# Side-chain substitutions in a minibinder against an AraC effector-binding domain

A proline in one of the target's loops is the landmark of this site, surrounded by nonpolar side chains from the binder's first and fourth helices. The target is an AraC effector-binding domain-containing protein from Actinomycetes, and the binder is a helical miniprotein of 78 residues.

Target sequence: MSYEVTEVDLPERPAAVVRGHVAHDGIPAFLGGAFSAVIAAVGPRGLGPAGPAFARYRVADDGGWDIEAGFSLLAPLVGGDGEVEATTLPAGLAARTLHVGDYGMLGEAYAAVTAWLSEHDLAAAGEPWECYLDGPEVETPRTEVFFPCRPR

Starting binder: MTASEQLRRAVKAVALVIMFSGDKETIEEALKALKEIYDGLDDDNKKEMREIIEEARDKVKNPSRKKIFELMLEAINQ

Structure prediction before any mutation:
Amino acid sequence: MSYEVTEVDLPERPAAVVRGHVAHDGIPAFLGGAFSAVIAAVGPRGLGPAGPAFARYRVADDGGWDIEAGFSLLAPLVGGDGEVEATTLPAGLAARTLHVGDYGMLGEAYAAVTAWLSEHDLAAAGEPWECYLDGPEVETPRTEVFFPCRPR
Amino acid sequence: MTASEQLRRAVKAVALVIMFSGDKETIEEALKALKEIYDGLDDDNKKEMREIIEEARDKVKNPSRKKIFELMLEAINQ
């Protein structure tokens, strides 16, 4: 699959997430629990979701993953709700690509964006995130990948 | 964002939770959250949310994925 990578300038957006630390094989279950908790917190309040489900990933020192997973909101979540925390999706420059197909092949999208950043003299400026644009009604789902970046 | 776009996002979000989930408790929590959202809607939006879920169910060919939307319809009918 070839990836078209573009530079985008993003607005800051309010979001709600659950944060956790998991091994690689624990990621799907963590995402399910996190998204469920955020929907339960923000849905009845009329705060959203205002955008697709997203997850932000950081490789931890132990080889596992630190993850923030949730949704952008129509307005900020004030006061939190148990494990659900208020945050923002970052504003500013990012590299964006679209992955169409199996989630198991997302590593190819990450590799493509990383190579593109290097080729364009851009450096990573924070953790990437994925936006899951389609639900299970779509056989070949679309996933956006964003890398915050800055000029070298 | 329109009310219809918000309803579609909520349905998609719950469906995605169920698809990612490996356990019954998480699925039940997501369905309960959907029911709470549904119960808070006026009659027009209740009808629209139901139609969105039905449209997704009817579009899906895979039986396991179709079951996700069937569970969602069952939840809002309680």

That proline, P136, lies in an acidic loop running from D134 to E139. The site also takes in a helical stretch of the target, including F35, S36 and I39, which faces binder helices 1 and 2. All structures and effects described here come from a structural model and are plausible predictions that no experiment has checked.

Each variant makes one substitution in the baseline, the best design so far, and is compared with it.

## A56R

With arginine in place of A56 in binder helix 3, predicted binding is essentially unchanged. The alanine only grazes target E137, whereas the arginine lies against it and forms a salt bridge. The ion pair may gain no more than it costs to desolvate and order a long side chain. The starting design remains the baseline.

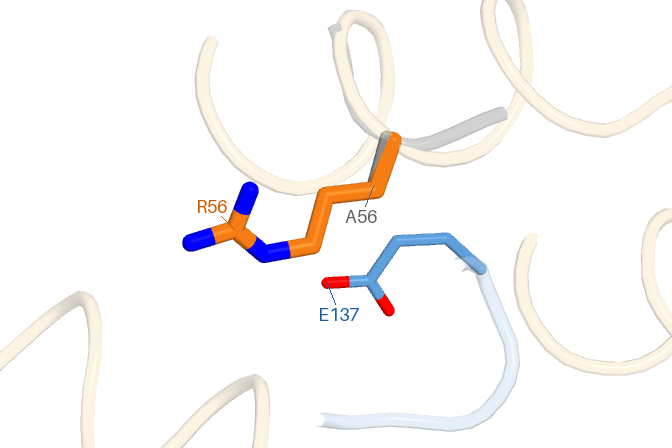
A56R beside target E137, with the old side chain in gray, the new one in orange and target residues in blue. Only one of the repeated predictions is pictured each time, with dashes for its possible hydrogen bonds; only those that persist from model to model count as bonds in the text.

## E29R

Reversing the charge at position 29 in binder helix 2 increases predicted affinity. The glutamate hardly reaches target S36. The arginine hydrogen-bonds to the target's S36 and G33 backbone, lies along S36, A37 and A40, and forms a salt bridge with E83. Binder T26 also gains a backbone hydrogen bond to target S36, and binder I37 meets target P44. Arginine's length and positive tip probably both suit this surface. E29R enters the baseline.

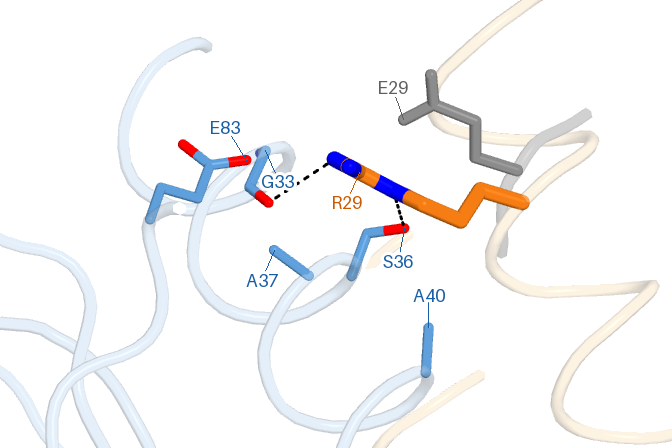
E29R with target G33, S36, A37, A40 and E83.

## K12T

The K12T variant, altered in binder helix 1, is predicted to bind more tightly. The lysine contacts target L133 and D134 and hydrogen-bonds to the L133 backbone, but it also sits near the positive charge of target R142. Threonine merely brushes target D134 and G135. Elsewhere, binder A56 settles against target E137, and binder R65 loses its hydrogen bond to the target's V138 backbone. Relief of charge repulsion plausibly outweighs the lost contacts. K12T is carried forward with E29R.

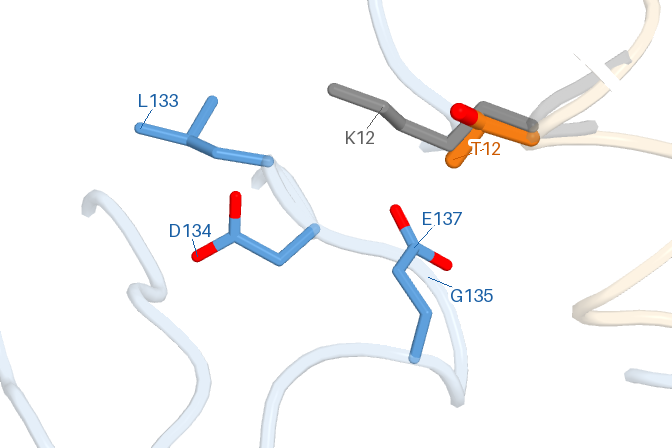
K12T with target L133, D134, G135 and E137.

## M19F

Exchanging M19 in binder helix 1 for phenylalanine leaves predicted affinity about where it was. Both side chains rest on target P136. Aromatic rings often stack well on proline, but here the ring seems to offer nothing beyond what the flexible methionine supplies. The baseline keeps M19.

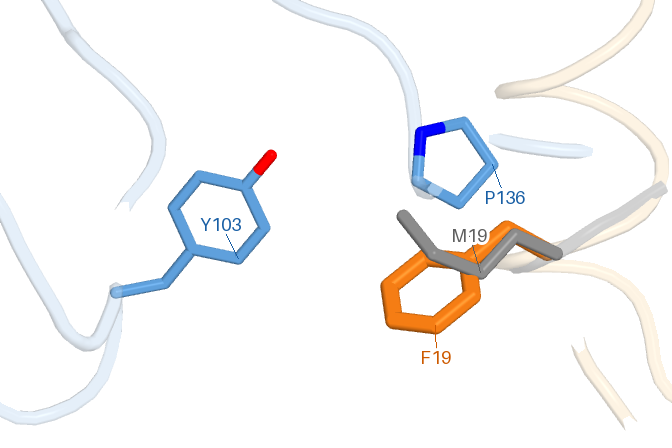
M19F with target Y103 and P136.

## R29I

Predicted affinity decreases sharply when binder R29 becomes isoleucine. The shorter side chain still touches target S36, but the hydrogen bonds to the target's G33 and S36, the contacts with A37 and A40, and the salt bridge to E83 all disappear. Together with E29R, this suggests that the position needs reach and a positive, hydrogen-donating end. R29 stays.

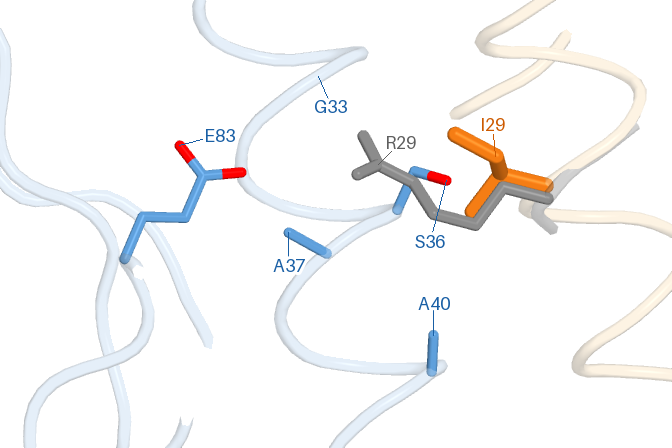
R29I with target G33, S36, A37, A40 and E83.

## E36D

Shortening E36 in binder helix 2 to aspartate reduces predicted binding. Glutamate lies against target P44, while aspartate only just reaches it, although binder V17 picks up contact with target G32. Since the charge is the same, the missing methylene and its contact with the proline ring are the likely cause. The substitution is dropped.

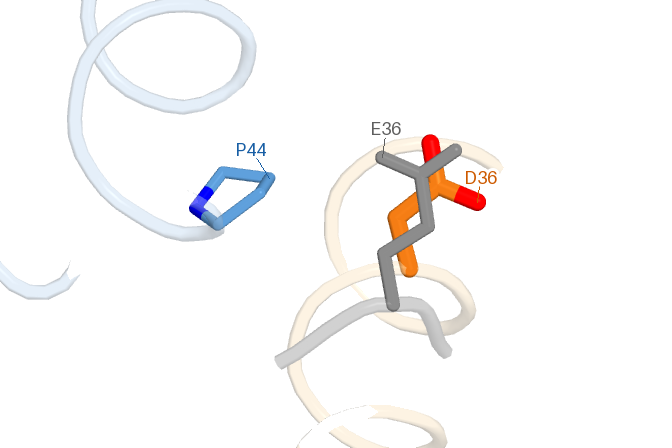
E36D beside target P44.

## L16W

With tryptophan at position 16 in helix 1, the binder is predicted to bind much more weakly. The leucine sits against target G135. The tryptophan instead contacts target F35 and Y132 and hydrogen-bonds to Y103, and binder T26 gains contact with target G32. However, binder F20 loses its hold on target F35. The large indole may compete with F20 for space, at a cost its own contacts cannot repay. L16 is retained.

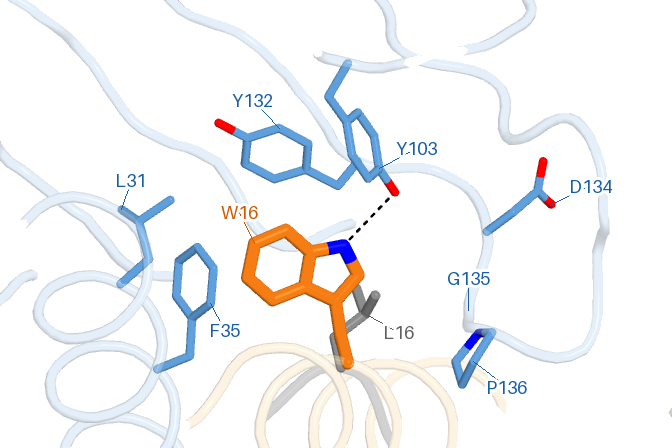
L16W among target residues including F35, Y103, Y132 and G135.

## F20Q

Replacing F20 in binder helix 1 with glutamine greatly reduces predicted binding. The phenyl ring nestles against target F35 and Y103, whereas glutamine only skims these and L31. Binder R29 also loses contact with target A40, while binder T26 gains one with target G32. A polar amide is probably a poor substitute for a broad nonpolar ring in this aromatic patch. The baseline keeps F20.

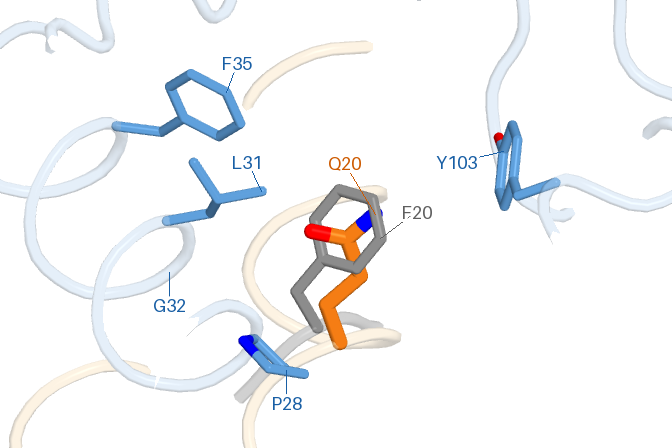
F20Q with target P28, L31, G32, F35 and Y103.

## A56L

Leucine at binder position 56 decreases predicted affinity. In the current baseline, alanine already rests against target E137, and leucine does the same, while binder R65 regains its hydrogen bond to the target's V138 backbone. These contacts do not explain the decline. Possibly the added nonpolar bulk shields the carboxylate from water without the compensating charge that arginine offers. A56 stays.

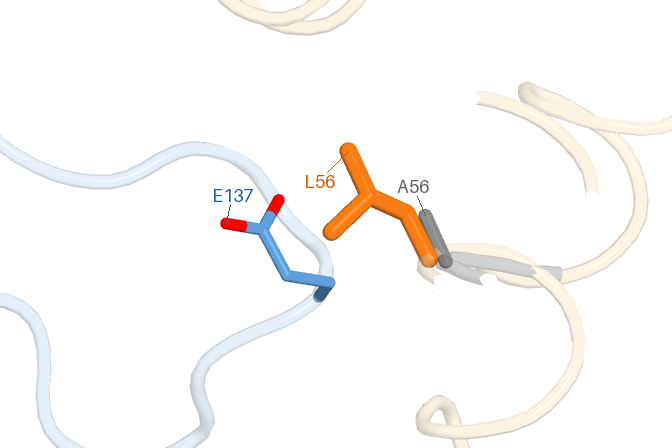
A56L beside target E137.

## E36N

Predicted binding is strongly reduced by asparagine at binder position 36. The glutamate's contact with target P44 goes, and asparagine finds no lasting partner. Binder V14 comes away from target I39, binder R29 from target A40, and binder T26 loses its backbone hydrogen bond to target S36. Only binder V17 gains, by meeting target G32. Asparagine is as short as aspartate but uncharged, so both length and charge may help to seat helix 2. E36 is kept.

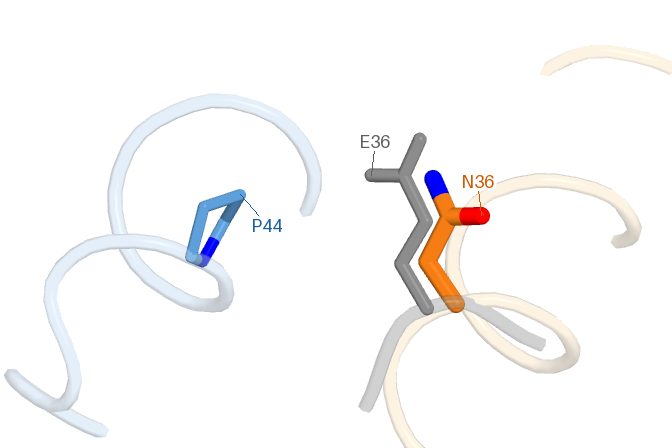
E36N beside target P44.

## A56V

The variant with valine at binder position 56 is predicted to bind far more weakly. Valine touches target E137 just as alanine does, so the contacts give no reason for the loss. Its β-branched side chain is less suited to a helix than alanine, arginine or leucine, and may disturb helix 3. The baseline again keeps A56.

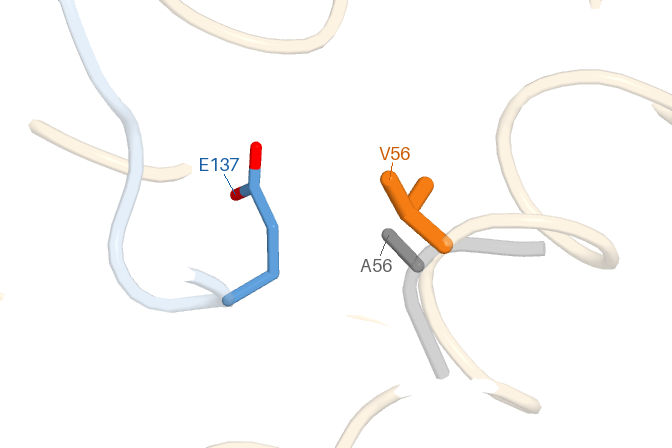
A56V beside target E137.

## V17A

Trimming V17 in binder helix 1 to alanine produces a large increase in predicted affinity. Both residues contact target F35 and S36, and the differences appear nearby: binder F20 now also reaches target P28 and L31, and binder T26 meets target G32. The smaller side chain probably lets the helices draw closer, seating F20 more fully in its patch. V17A joins K12T and E29R in the baseline.

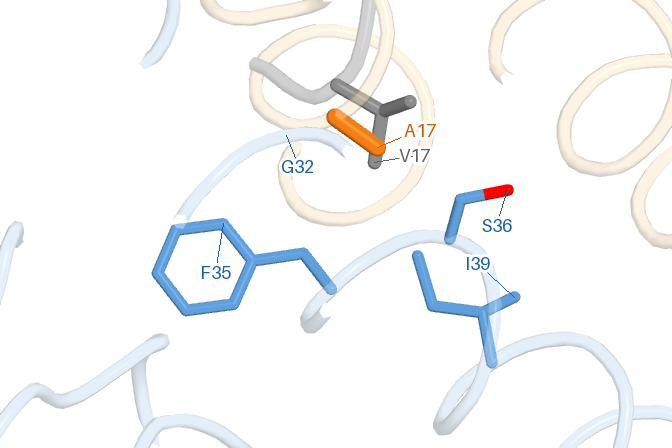
V17A with target G32, F35, S36 and I39.

## R9H

Histidine in place of R9 in binder helix 1 makes little difference to predicted binding. Either residue lies against target G51 and P52, and the variant adds a contact between binder Q6 and target L74. This loop seems to accept either side chain, with no particular need for arginine's charge. R9 remains.

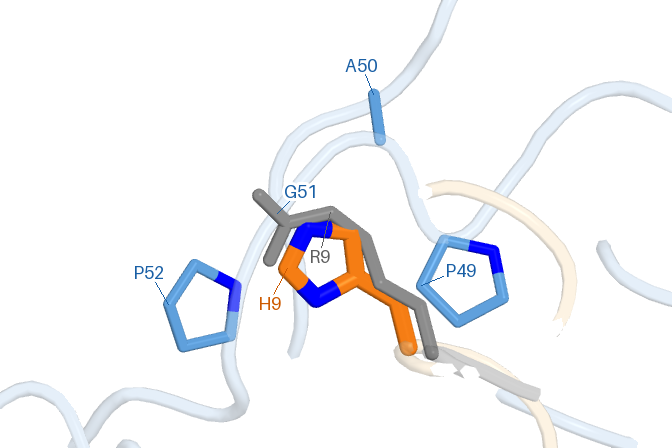
R9H with target P49, A50, G51 and P52.

## A17L

Enlarging binder A17 to leucine decreases predicted affinity steeply. Alanine fits against target F35 and S36, but with leucine the binder cannot be placed reliably on the target, so there are no new contacts to interpret. The preference for alanine over both valine and leucine suggests that the space here best fits a methyl group. A17 stays.

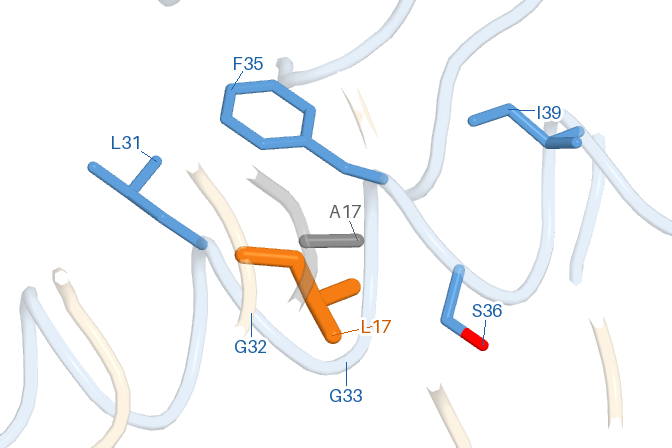
A17L with target L31, G32, G33, F35, S36 and I39.

## F69V

Predicted affinity holds roughly steady when F69 in binder helix 4 becomes valine. The phenylalanine leans on target P136 and E137, while valine makes no persistent contact. The ring may be dispensable because binder A15, M19, R65 and I68 still surround the proline. With no gain, the substitution is not adopted.

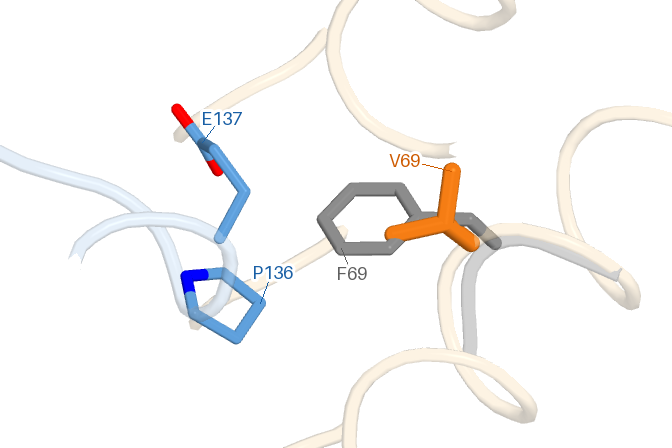
F69V with target P136 and E137.

## I37Y

Tyrosine at position 37 in binder helix 2 reduces predicted binding. Isoleucine covers target G43 and P44, but tyrosine keeps only G43. Helix 1 is affected too: binder V14 loses target I39, and binder A17 trades target F35 and S36 for G32. The larger ring appears to shift the binder out of its close fit along the target helix. I37 is retained.

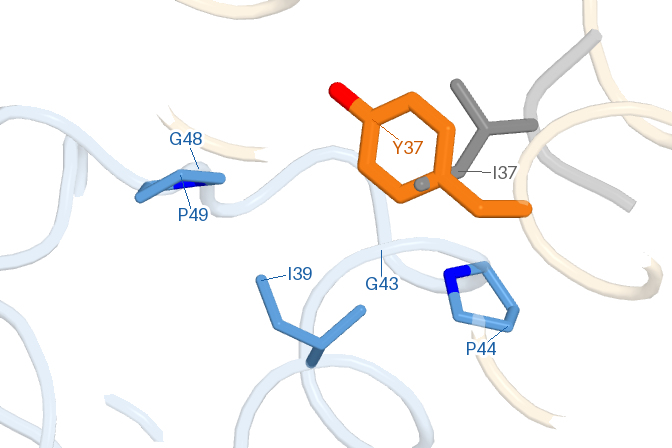
I37Y with target I39, G43, P44, G48 and P49.

## K61N

Changing K61, in a binder loop, to asparagine leaves predicted binding much the same. The lysine makes only glancing contact with target E139, and asparagine has no consistent partner. Any attraction between the original charges is probably weak at this edge of the interface. The baseline keeps K61.

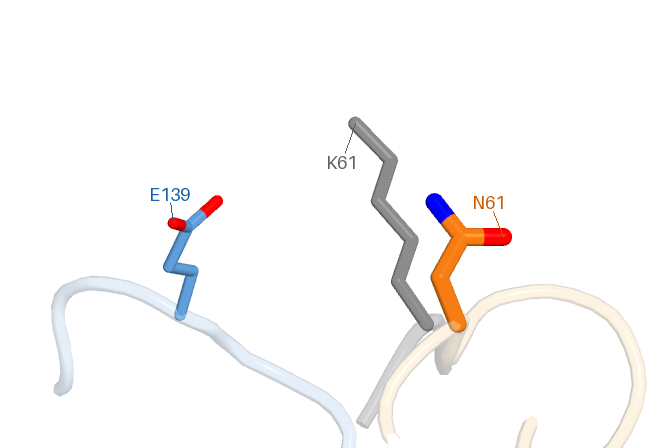
K61N beside target E139.

## T26D

The T26D variant, altered in binder helix 2, is predicted to bind about as tightly as the baseline. Contact moves from target G32 to G33, while the hydrogen bond to target S36 persists. That bond uses the binder's backbone, which may be why the side chain can change with little effect. T26 stays.

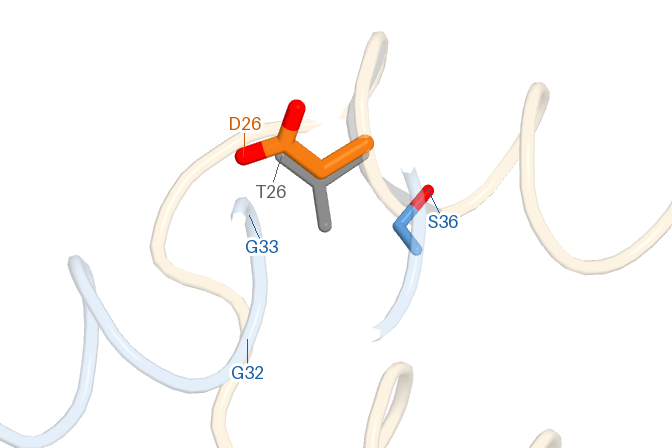
T26D with target G32, G33 and S36.

## The design with K12T, V17A and E29R

The best design of the series carries K12T, V17A and E29R. Its interface is modelled with confidence, and it is predicted to bind far more tightly than the starting binder.

Final binder: MTASEQLRRAVTAVALAIMFSGDKETIERALKALKEIYDGLDDDNKKEMREIIEEARDKVKNPSRKKIFELMLEAINQ

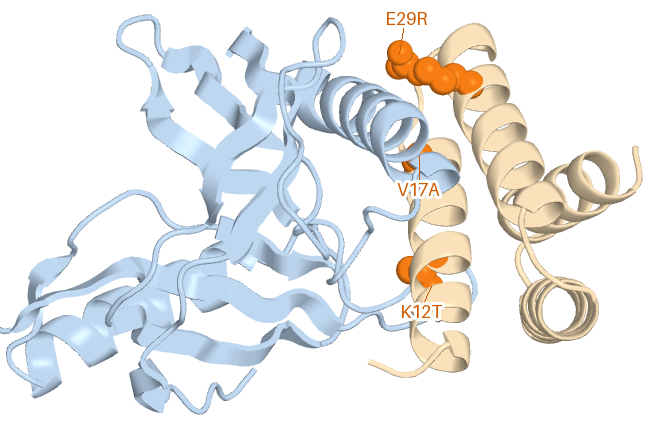
The whole final complex, with the target in pale blue, the binder in pale orange and the side chains that differ from the start as orange spheres.

## What this target wants from a binder

The predictions favor a close fit along the target's helical stretch from P28 to P44. On binder helix 1, that means a small alanine at position 17 against target F35 and S36, and phenylalanine at 20 among target P28, L31, F35 and Y103. Leucine at 16 seems to leave that ring the room it needs. On binder helix 2, they favor arginine at 29 to hydrogen-bond to the target helix and pair with target E83, with glutamate at 36 and isoleucine at 37 lying against target P44.

Around the target's P136 loop, threonine is preferred to lysine at binder position 12, probably because target R142 is close, and alanine is sufficient at 56. Binder positions 9, 19, 26, 61 and 69 each tolerate the one alternative tried.

The changes to avoid, on these predictions, are added bulk at binder positions 16, 17 and 37, a polar amide at 20, shorter side chains at 29 and 36, and branched nonpolar residues at 56. A new contact does not by itself improve predicted binding, and a substitution's effect on how its neighbors sit can matter as much as what it touches.